# Nanobody variants against a halobacterial DUF5615 protein

A tyrosine near the C terminus of the target, a DUF5615 domain-containing protein from Halobacteria, met both the framework and CDR3 of the starting nanobody. Its helix formed the binding site together with a second helix, a short strand and nearby loops. All structures and affinity changes described here were computed, and none was tested in the lab.

Target sequence: MASFDILLDENIEPFHDELRSLGHNATHVLDVPELGEGAQDEPDILPWLQANDTILFTQDDHWIGADSSDPQNAIDPARTAGVLWLKDESMTPGQQITAIRVIATLLSAADLNGEYVEVTKRWLDYIE

Starting nanobody, numbered sequentially along the chain: ELQLVESGGGLVQAGGSLTVSCAASGFTISSYVMGWSRQAPGKERELVAGISTGGDTAYADTVKGRFTISRDNAKNTLYLQMNSLKPEDTAMYYCARIEPREDPFTKKSYWGQGTQVTVSG

This is the structural model for those sequences.
């Protein structure tokens, strides 16, 4: 299973301790001194992700580029180390953690670099 | 030119076994996450098995314990060994290179023509 460097976006529940117990290097945007409350995607979060080679976990489709609902204002995943996009916001934190575990079984950080992955309940149908 | 060619499908009785193969050309399968998907008439395509570049595997719950994904890097070939086959396993089986930006469960662009598996009884 791959080990990811992951930043949980502001609107994601703060389950970074649970991800750390699975072997990931996880933090939450509110716990990062350079970011904190009110950090904006393009002037603040993106440069930090680039400087720290870190995957973003977010529910905001602003991060999926041309596939966004507003693509002319979206950030291209190619500028990131990868995006885990919580497409199904009905998923519980436990389900989100489980999906990340299955994703990390199949995909490495290198596979995610510059790409995005849809996080949906379909990942829960799979076992190692 | 990337190419995936599936083979080995056929008619088999319920409870039987079958291996399907996927010969890849134009790329090295061990450098990519590979998978097997299937589609029955009137149903969505579903990913049934995947294998990571490091050799880790994941299976759909519906096939876990019955199906085994493997690869032979010397032959650049992916395999799906299917045991204890059921009529509901009847489908066209497709080899795929799993891409992060694509839904690995239903959307696909690198699949071959597929190989038909039909389970009677």
């Amino acid at each position: 299973m791959a080990s990811f460097d992951i930043l949980l976006d502001e609107n994601i529940e703060p389950f970074h301790d649970e991800l750390r117990s699975l072997g990931h290097n996880a933090t939450h945007v509110l716990d990062v001194p350079e970011l904190g409350e009110g950090a904006q995607d393009e002037p603040d979060i993106l440069p930090w992700l680039q400087a720290n080679d870190t995957i973003l976990f977010t529910q905001d489709d602003h991060w999926i580029g041309a596939d966004s609902s507003d693509p002319q204002n979206a950030i291209d995943p190619a500028r990131t180390a990868g995006v885990l996009w919580l497409k199904d916001e009905s998923m519980t934190p436990g389900q989100q953690i489980t999906a990340i575990r299955v994703i990390a079984t199949l995909l490495s950080a290198a596979d995610l670099n510059g790409e995005y992955v849809e996080v949906t309940k379909r990942w829960l149908d799979y076992i190692e | 030119e990337l190419q995936l060619v599936e083979s080995g499908g056929g008619l088999v009785q319920a409870g039987g076994s079958l291996t399907v193969s996927c010969a890849a050309s134009g790329f090295t399968i061990s450098s990519y996450v590979m998978g097997w998907s299937r589609q029955a008439p009137g149903k969505e395509r579903e990913l049934v098995a995947g294998i990571s570049t490091g050799g880790d595997t994941a299976y759909a719950d519906t096939v876990k314990g019955r199906f085994t994904i493997s690869r032979d890097n010397a032959k650049n070939t992916l395999y799906l060994q299917m045991n204890s086959l059921k009529p509901e396993d009847t489908a066209m089986y497709y080899c795929a290179r799993i891409e992060p930006r694509e839904d690995p469960f239903t959307k696909k662009s690198y699949w071959g023509q597929g190989t038909q598996v039909t389970v009677s009884g």

## The CDR3 tip and CDR2 against the helices

The nanobody mutation p.Phe105Leu was expected to reduce affinity sharply. In CDR3, Phe105 had rested against target Arg122, Trp123 and Tyr126, whereas the leucine variant could not be placed reliably. Leucine is hydrophobic too, but probably lacked the broad, flat face that suited these neighbors. The starting sequence remained the working design.

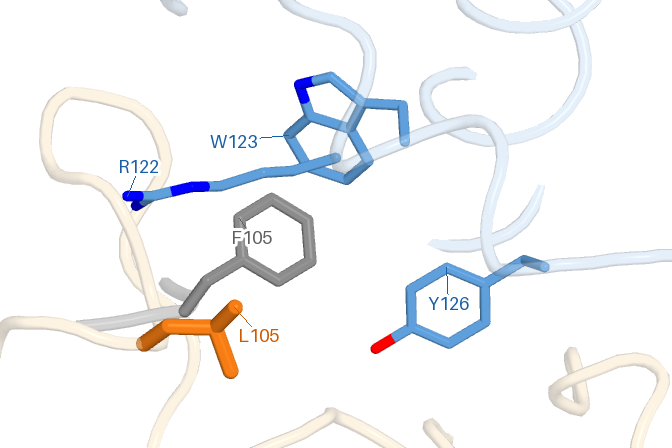
The p.Phe105Leu site, with the old side chain in gray, the new one in orange, and target Arg122, Trp123 and Tyr126 in blue. The close-ups each come from a single predicted structure, whose polar contacts are dashed; some don't hold up in repeat predictions, and the text doesn't count them.

For p.Ser52Tyr + p.Lys107Asn, a large drop in affinity was predicted. Ser52 in CDR2 had touched target Leu106, while Lys107 in CDR3 had no consistent partner. The variant's binding mode was uncertain. Crowding by the tyrosine was plausible, although the pair did not separate the two effects.

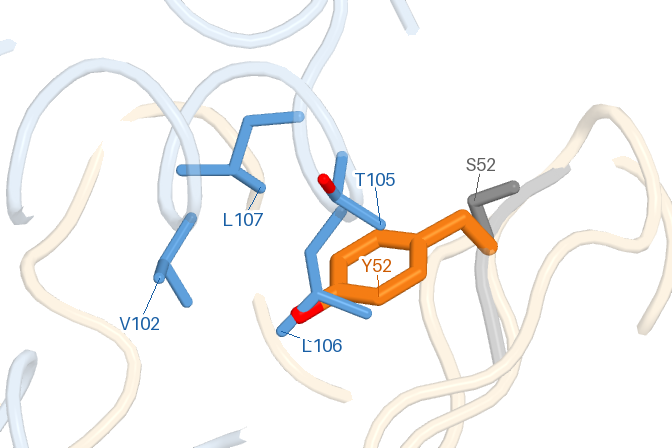
Overlay of p.Ser52Tyr on the earlier pose, near target Val102, Thr105, Leu106 and Leu107.

The p.Phe105Gln variant was expected to reduce affinity. It gave up the ring that had met target Arg122, Trp123 and Tyr126, and no dependable complex emerged. A polar amide presumably replaced that aromatic surface poorly, though the contacts did not explain why it cost less than leucine.

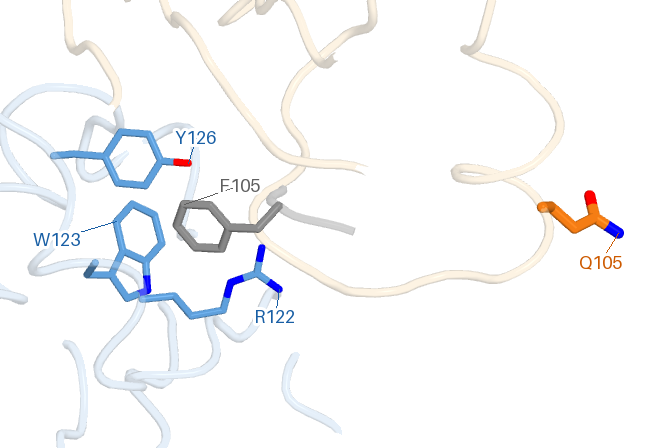
The p.Phe105Gln variant laid onto the earlier pose, with target Arg122, Trp123 and Tyr126.

With p.Ser52Arg, predicted affinity fell steeply. The compact serine beside target Leu106 became a long, charged residue, and the nanobody's position was no longer well defined. Arginine may have been both too large and too polar for this spot.

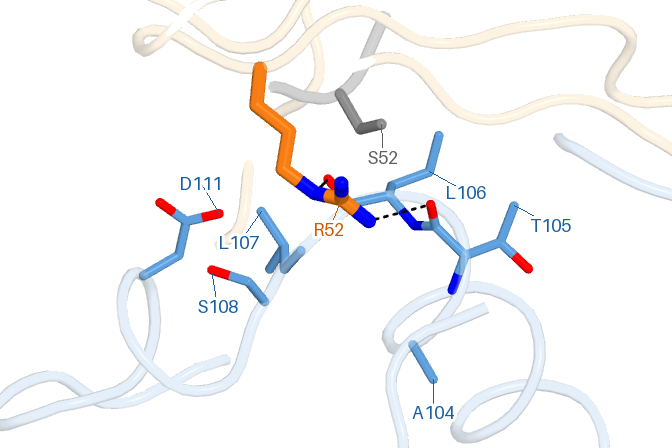
Close-up of p.Ser52Arg with target Ala104 through Ser108 and Asp111.

Combining p.Ala58Phe + p.Arg101Val was expected to reduce affinity greatly. Ala58 in CDR2 had contacted target Leu106, and Arg101 in CDR3 had formed a salt bridge with target Glu115 while lying against Tyr116. Either added bulk or lost charge pairing could have mattered, but the variant gave no trustworthy structure to inspect.

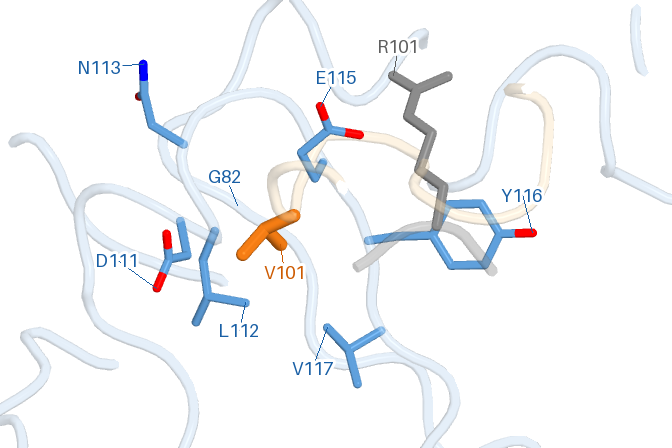
Overlay of p.Arg101Val on the earlier pose, with target residues including Asp111, Glu115 and Tyr116.

The p.Thr57Phe mutation left expected affinity essentially unchanged and was not kept. Both side chains at this CDR2 position only grazed target Thr105, Ile127 and Glu128, so the ring apparently found little to grip or collide with.

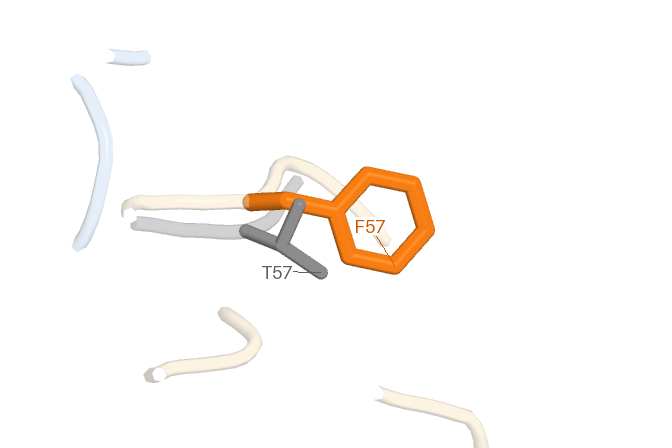
The p.Thr57Phe site, with no target residue close enough to be drawn.

A large reduction in affinity was predicted for p.Ser52Met. Where serine had fitted against target Leu106, methionine left the complex unresolved. Since methionine is uncharged and normally suits a leucine neighbor, excess size was the simplest explanation covering the tyrosine, arginine and methionine variants alike.

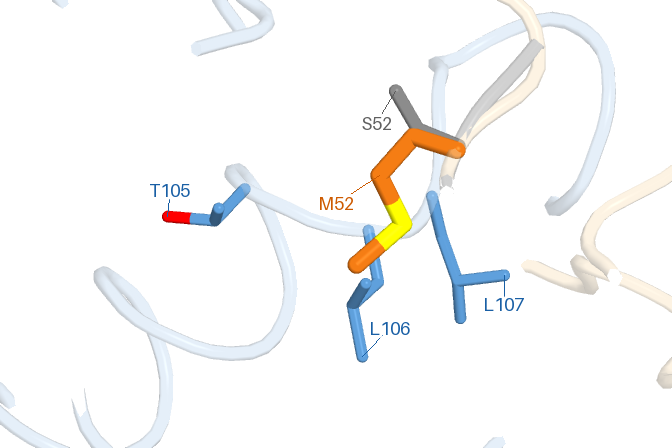
The p.Ser52Met variant laid onto the earlier pose, beside target Thr105, Leu106 and Leu107.

## CDR3 along the strand and its surroundings

No appreciable change in affinity was expected from p.Thr106Ser. Nanobody Thr106 had only brushed target Arg122, and serine made no lasting contact. Elsewhere, nanobody Glu102 gained a backbone hydrogen bond with target Glu118, without evident benefit. The working design stayed the same.

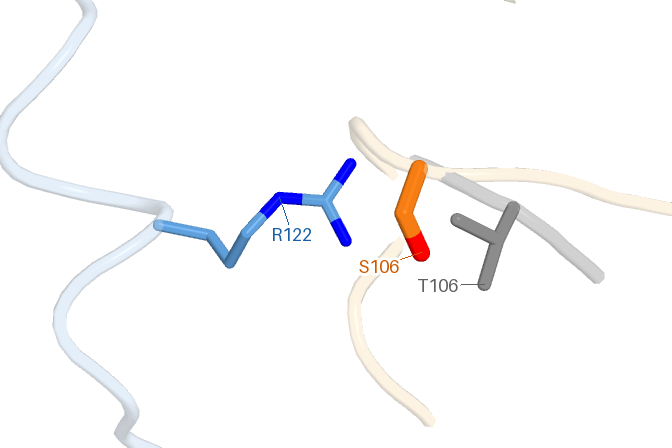
Close-up of p.Thr106Ser with target Arg122.

The pair p.Glu102Ser + p.Lys108Pro was expected to enhance affinity greatly. Neither original CDR3 residue had engaged the target steadily. Ser102 now lay against target Tyr116 and formed backbone-to-backbone hydrogen bonds with Tyr116 and Glu118, while Pro108 had no regular partner. Nanobody Arg101 lost its Glu115 salt bridge and Tyr116 contact, and nanobody Asp61 came near the like-charged target Asp125.

Removing a negative charge may have let the loop approach the acidic strand, and proline may have restrained its shape, but neither mutation was tried alone. Both entered the working design.

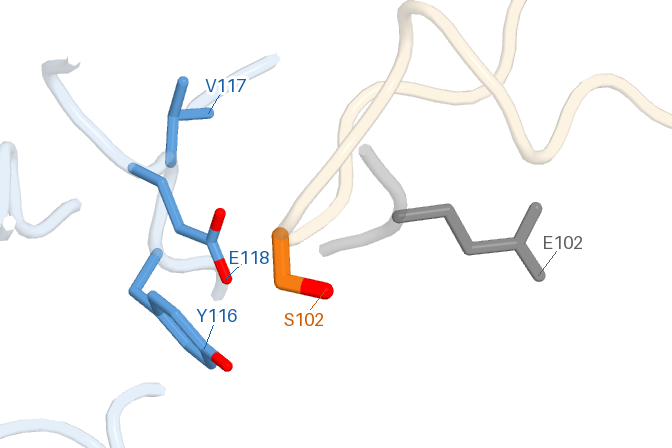
The p.Glu102Ser site beside target Tyr116, Val117 and Glu118.

On that background, p.Pro104Leu left predicted affinity about level and was not retained. Leucine contacted target Trp123 as proline had, suggesting that either nonpolar side chain served. Nanobody Ser102 lost its backbone bonds to the strand, perhaps offset by Pro100 touching target Glu115 and Arg101 regaining its salt bridge there.

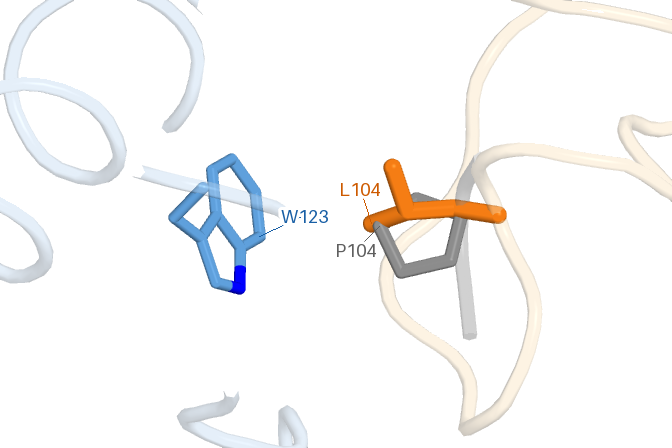
Close-up of p.Pro104Leu with target Trp123.

Together, p.Ile51Trp + p.Pro100Leu were expected to reduce affinity severely. Position 51 in CDR2 skimmed target Leu106 before and after. In CDR3, Leu100 kept proline's contacts with target Leu107 and Asp111 and added Leu112, Glu115 and Val117, yet nanobody Ser102 lost its backbone bonds. That loss had been tolerated with p.Pro104Leu, so it was an incomplete explanation. Leucine may have distorted the loop, or tryptophan may have strained the nanobody itself.

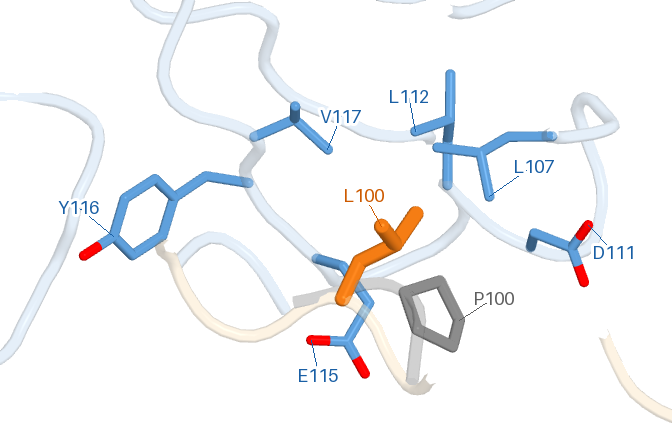
The p.Pro100Leu site among target Leu107, Asp111, Leu112 and Glu115 through Val117.

## CDR2 around target Leu106

Predicted affinity dropped heavily with p.Gly50Arg. Nanobody Gly50 had made only glancing contact with target Leu106, and the arginine variant had no reliable bound arrangement. Glycine's lack of a side chain probably left room for the target helix to approach.

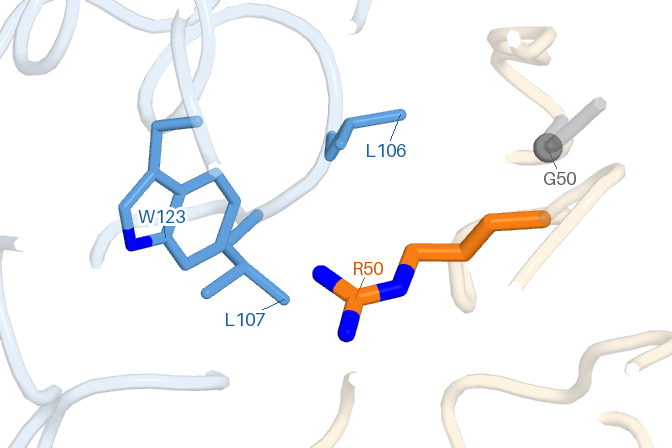
Close-up of p.Gly50Arg with target Leu106, Leu107 and Trp123.

The variant p.Gly50Tyr + p.Pro104Leu was expected to reduce affinity markedly. The original residues had faced target Leu106 and Trp123, respectively, but the new contacts could not be assigned. Because p.Pro104Leu alone had been neutral, crowding by tyrosine at position 50 was the likelier cause.

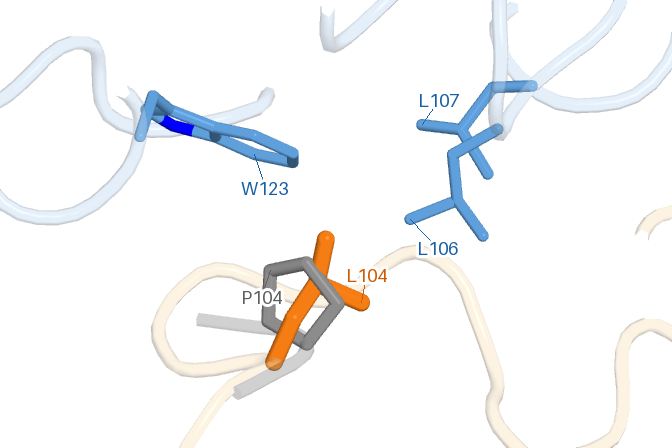
The p.Pro104Leu site in the double variant, with target Leu106, Leu107 and Trp123.

The p.Ala58Ile mutation was expected to enhance affinity and joined the working design. Alanine had reached only target Leu106, whereas isoleucine also met Thr105 and Tyr126. Its branched hydrocarbon seemed to fill space between the two helices. Nanobody Val33 also gained contact with Leu106, and Lys64 replaced Tyr59 as the nanobody's hydrogen-bond partner for the backbone of target Ile127.

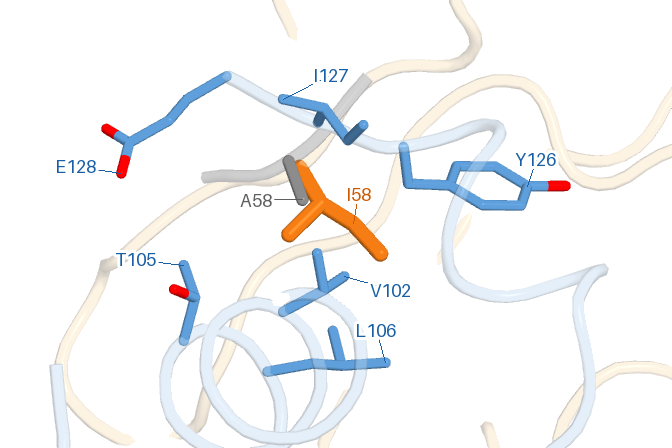
The p.Ala58Ile site with target Val102, Thr105, Leu106 and Tyr126 through Glu128.

For p.Ile58Met + p.Pro104Asp, the expectation was much lower affinity. Met58 kept target Leu106 and Tyr126 but traded Thr105 for Val102. In CDR3, Asp104 gave up proline's contact with target Trp123 and formed a salt bridge with Arg122. The new charge pair evidently did not compensate, although the cost could have come from the lost tryptophan contact, the more flexible methionine, or both.

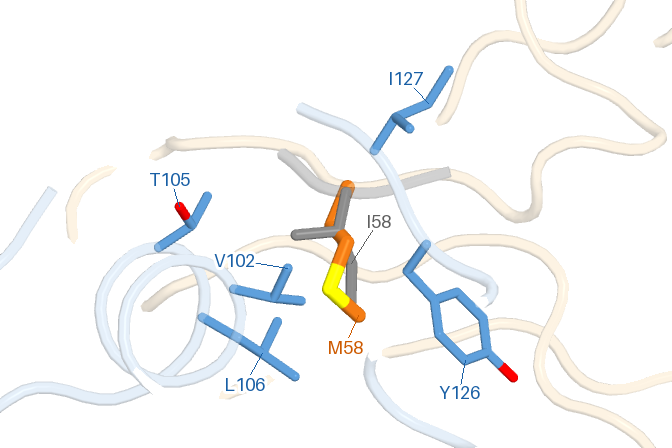
Close-up of p.Ile58Met with target Val102, Thr105, Leu106, Tyr126 and Ile127.

Introducing p.Gly50Lys + p.Asp56Asn was expected to reduce affinity strongly. Nanobody Gly50 had bordered target Leu106, while Asp56 had touched target Thr105 and hydrogen-bonded to the backbone of Met1. No convincing complex was obtained. Crowding by lysine would fit the other position 50 variants, but a contribution from asparagine could not be excluded.

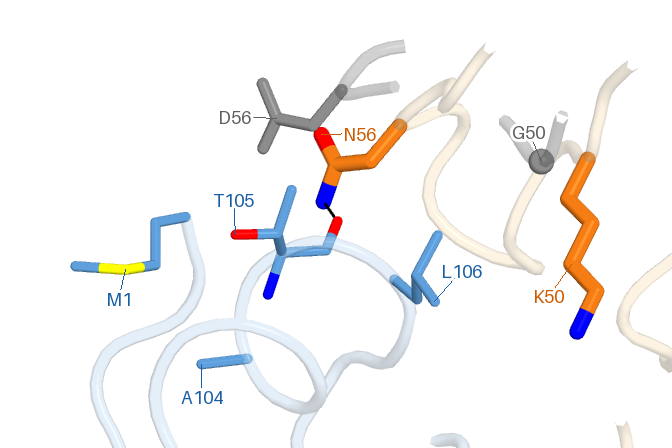
The p.Gly50Lys + p.Asp56Asn sites with target Met1, Ala104, Thr105 and Leu106.

## The whole interface

The best design overall carried p.Ala58Ile + p.Glu102Ser + p.Lys108Pro, with far higher predicted affinity than the start.

Final sequence: ELQLVESGGGLVQAGGSLTVSCAASGFTISSYVMGWSRQAPGKERELVAGISTGGDTIYADTVKGRFTISRDNAKNTLYLQMNSLKPEDTAMYYCARIEPRSDPFTKPSYWGQGTQVTVSG

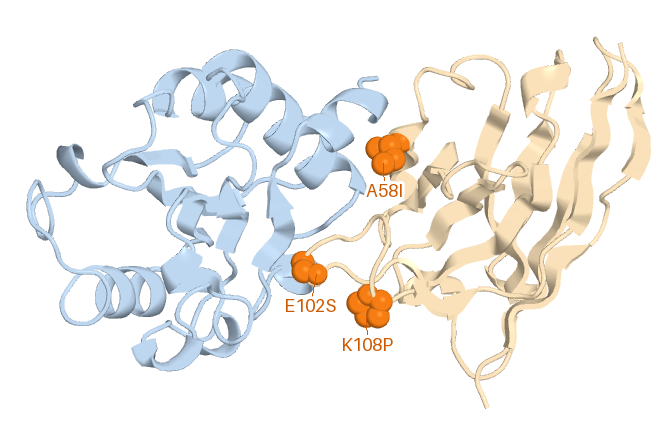
The final complex, with the target in pale blue, the nanobody in pale orange, and side chains that differ from the start as orange spheres.

In CDR3, the predictions favored an aromatic Phe105 against target Arg122, Trp123 and Tyr126, a nonpolar residue at 104 beside Trp123, and Ser102 along the target strand, accompanied by Pro108. In CDR2, they favored very small residues at 50 and 52 next to target Leu106, with a branched, hydrophobic Ile58 spanning the helices. Framework Leu47, Ala60, Asp61 and Lys64 held the target's C-terminal end but were never varied.

The predictions argued against bulk at nanobody positions 50 and 52 and against removing the ring at 105. Phenylalanine or methionine at 58, leucine at 100 and aspartate at 104 also looked risky, though each appeared only alongside another mutation.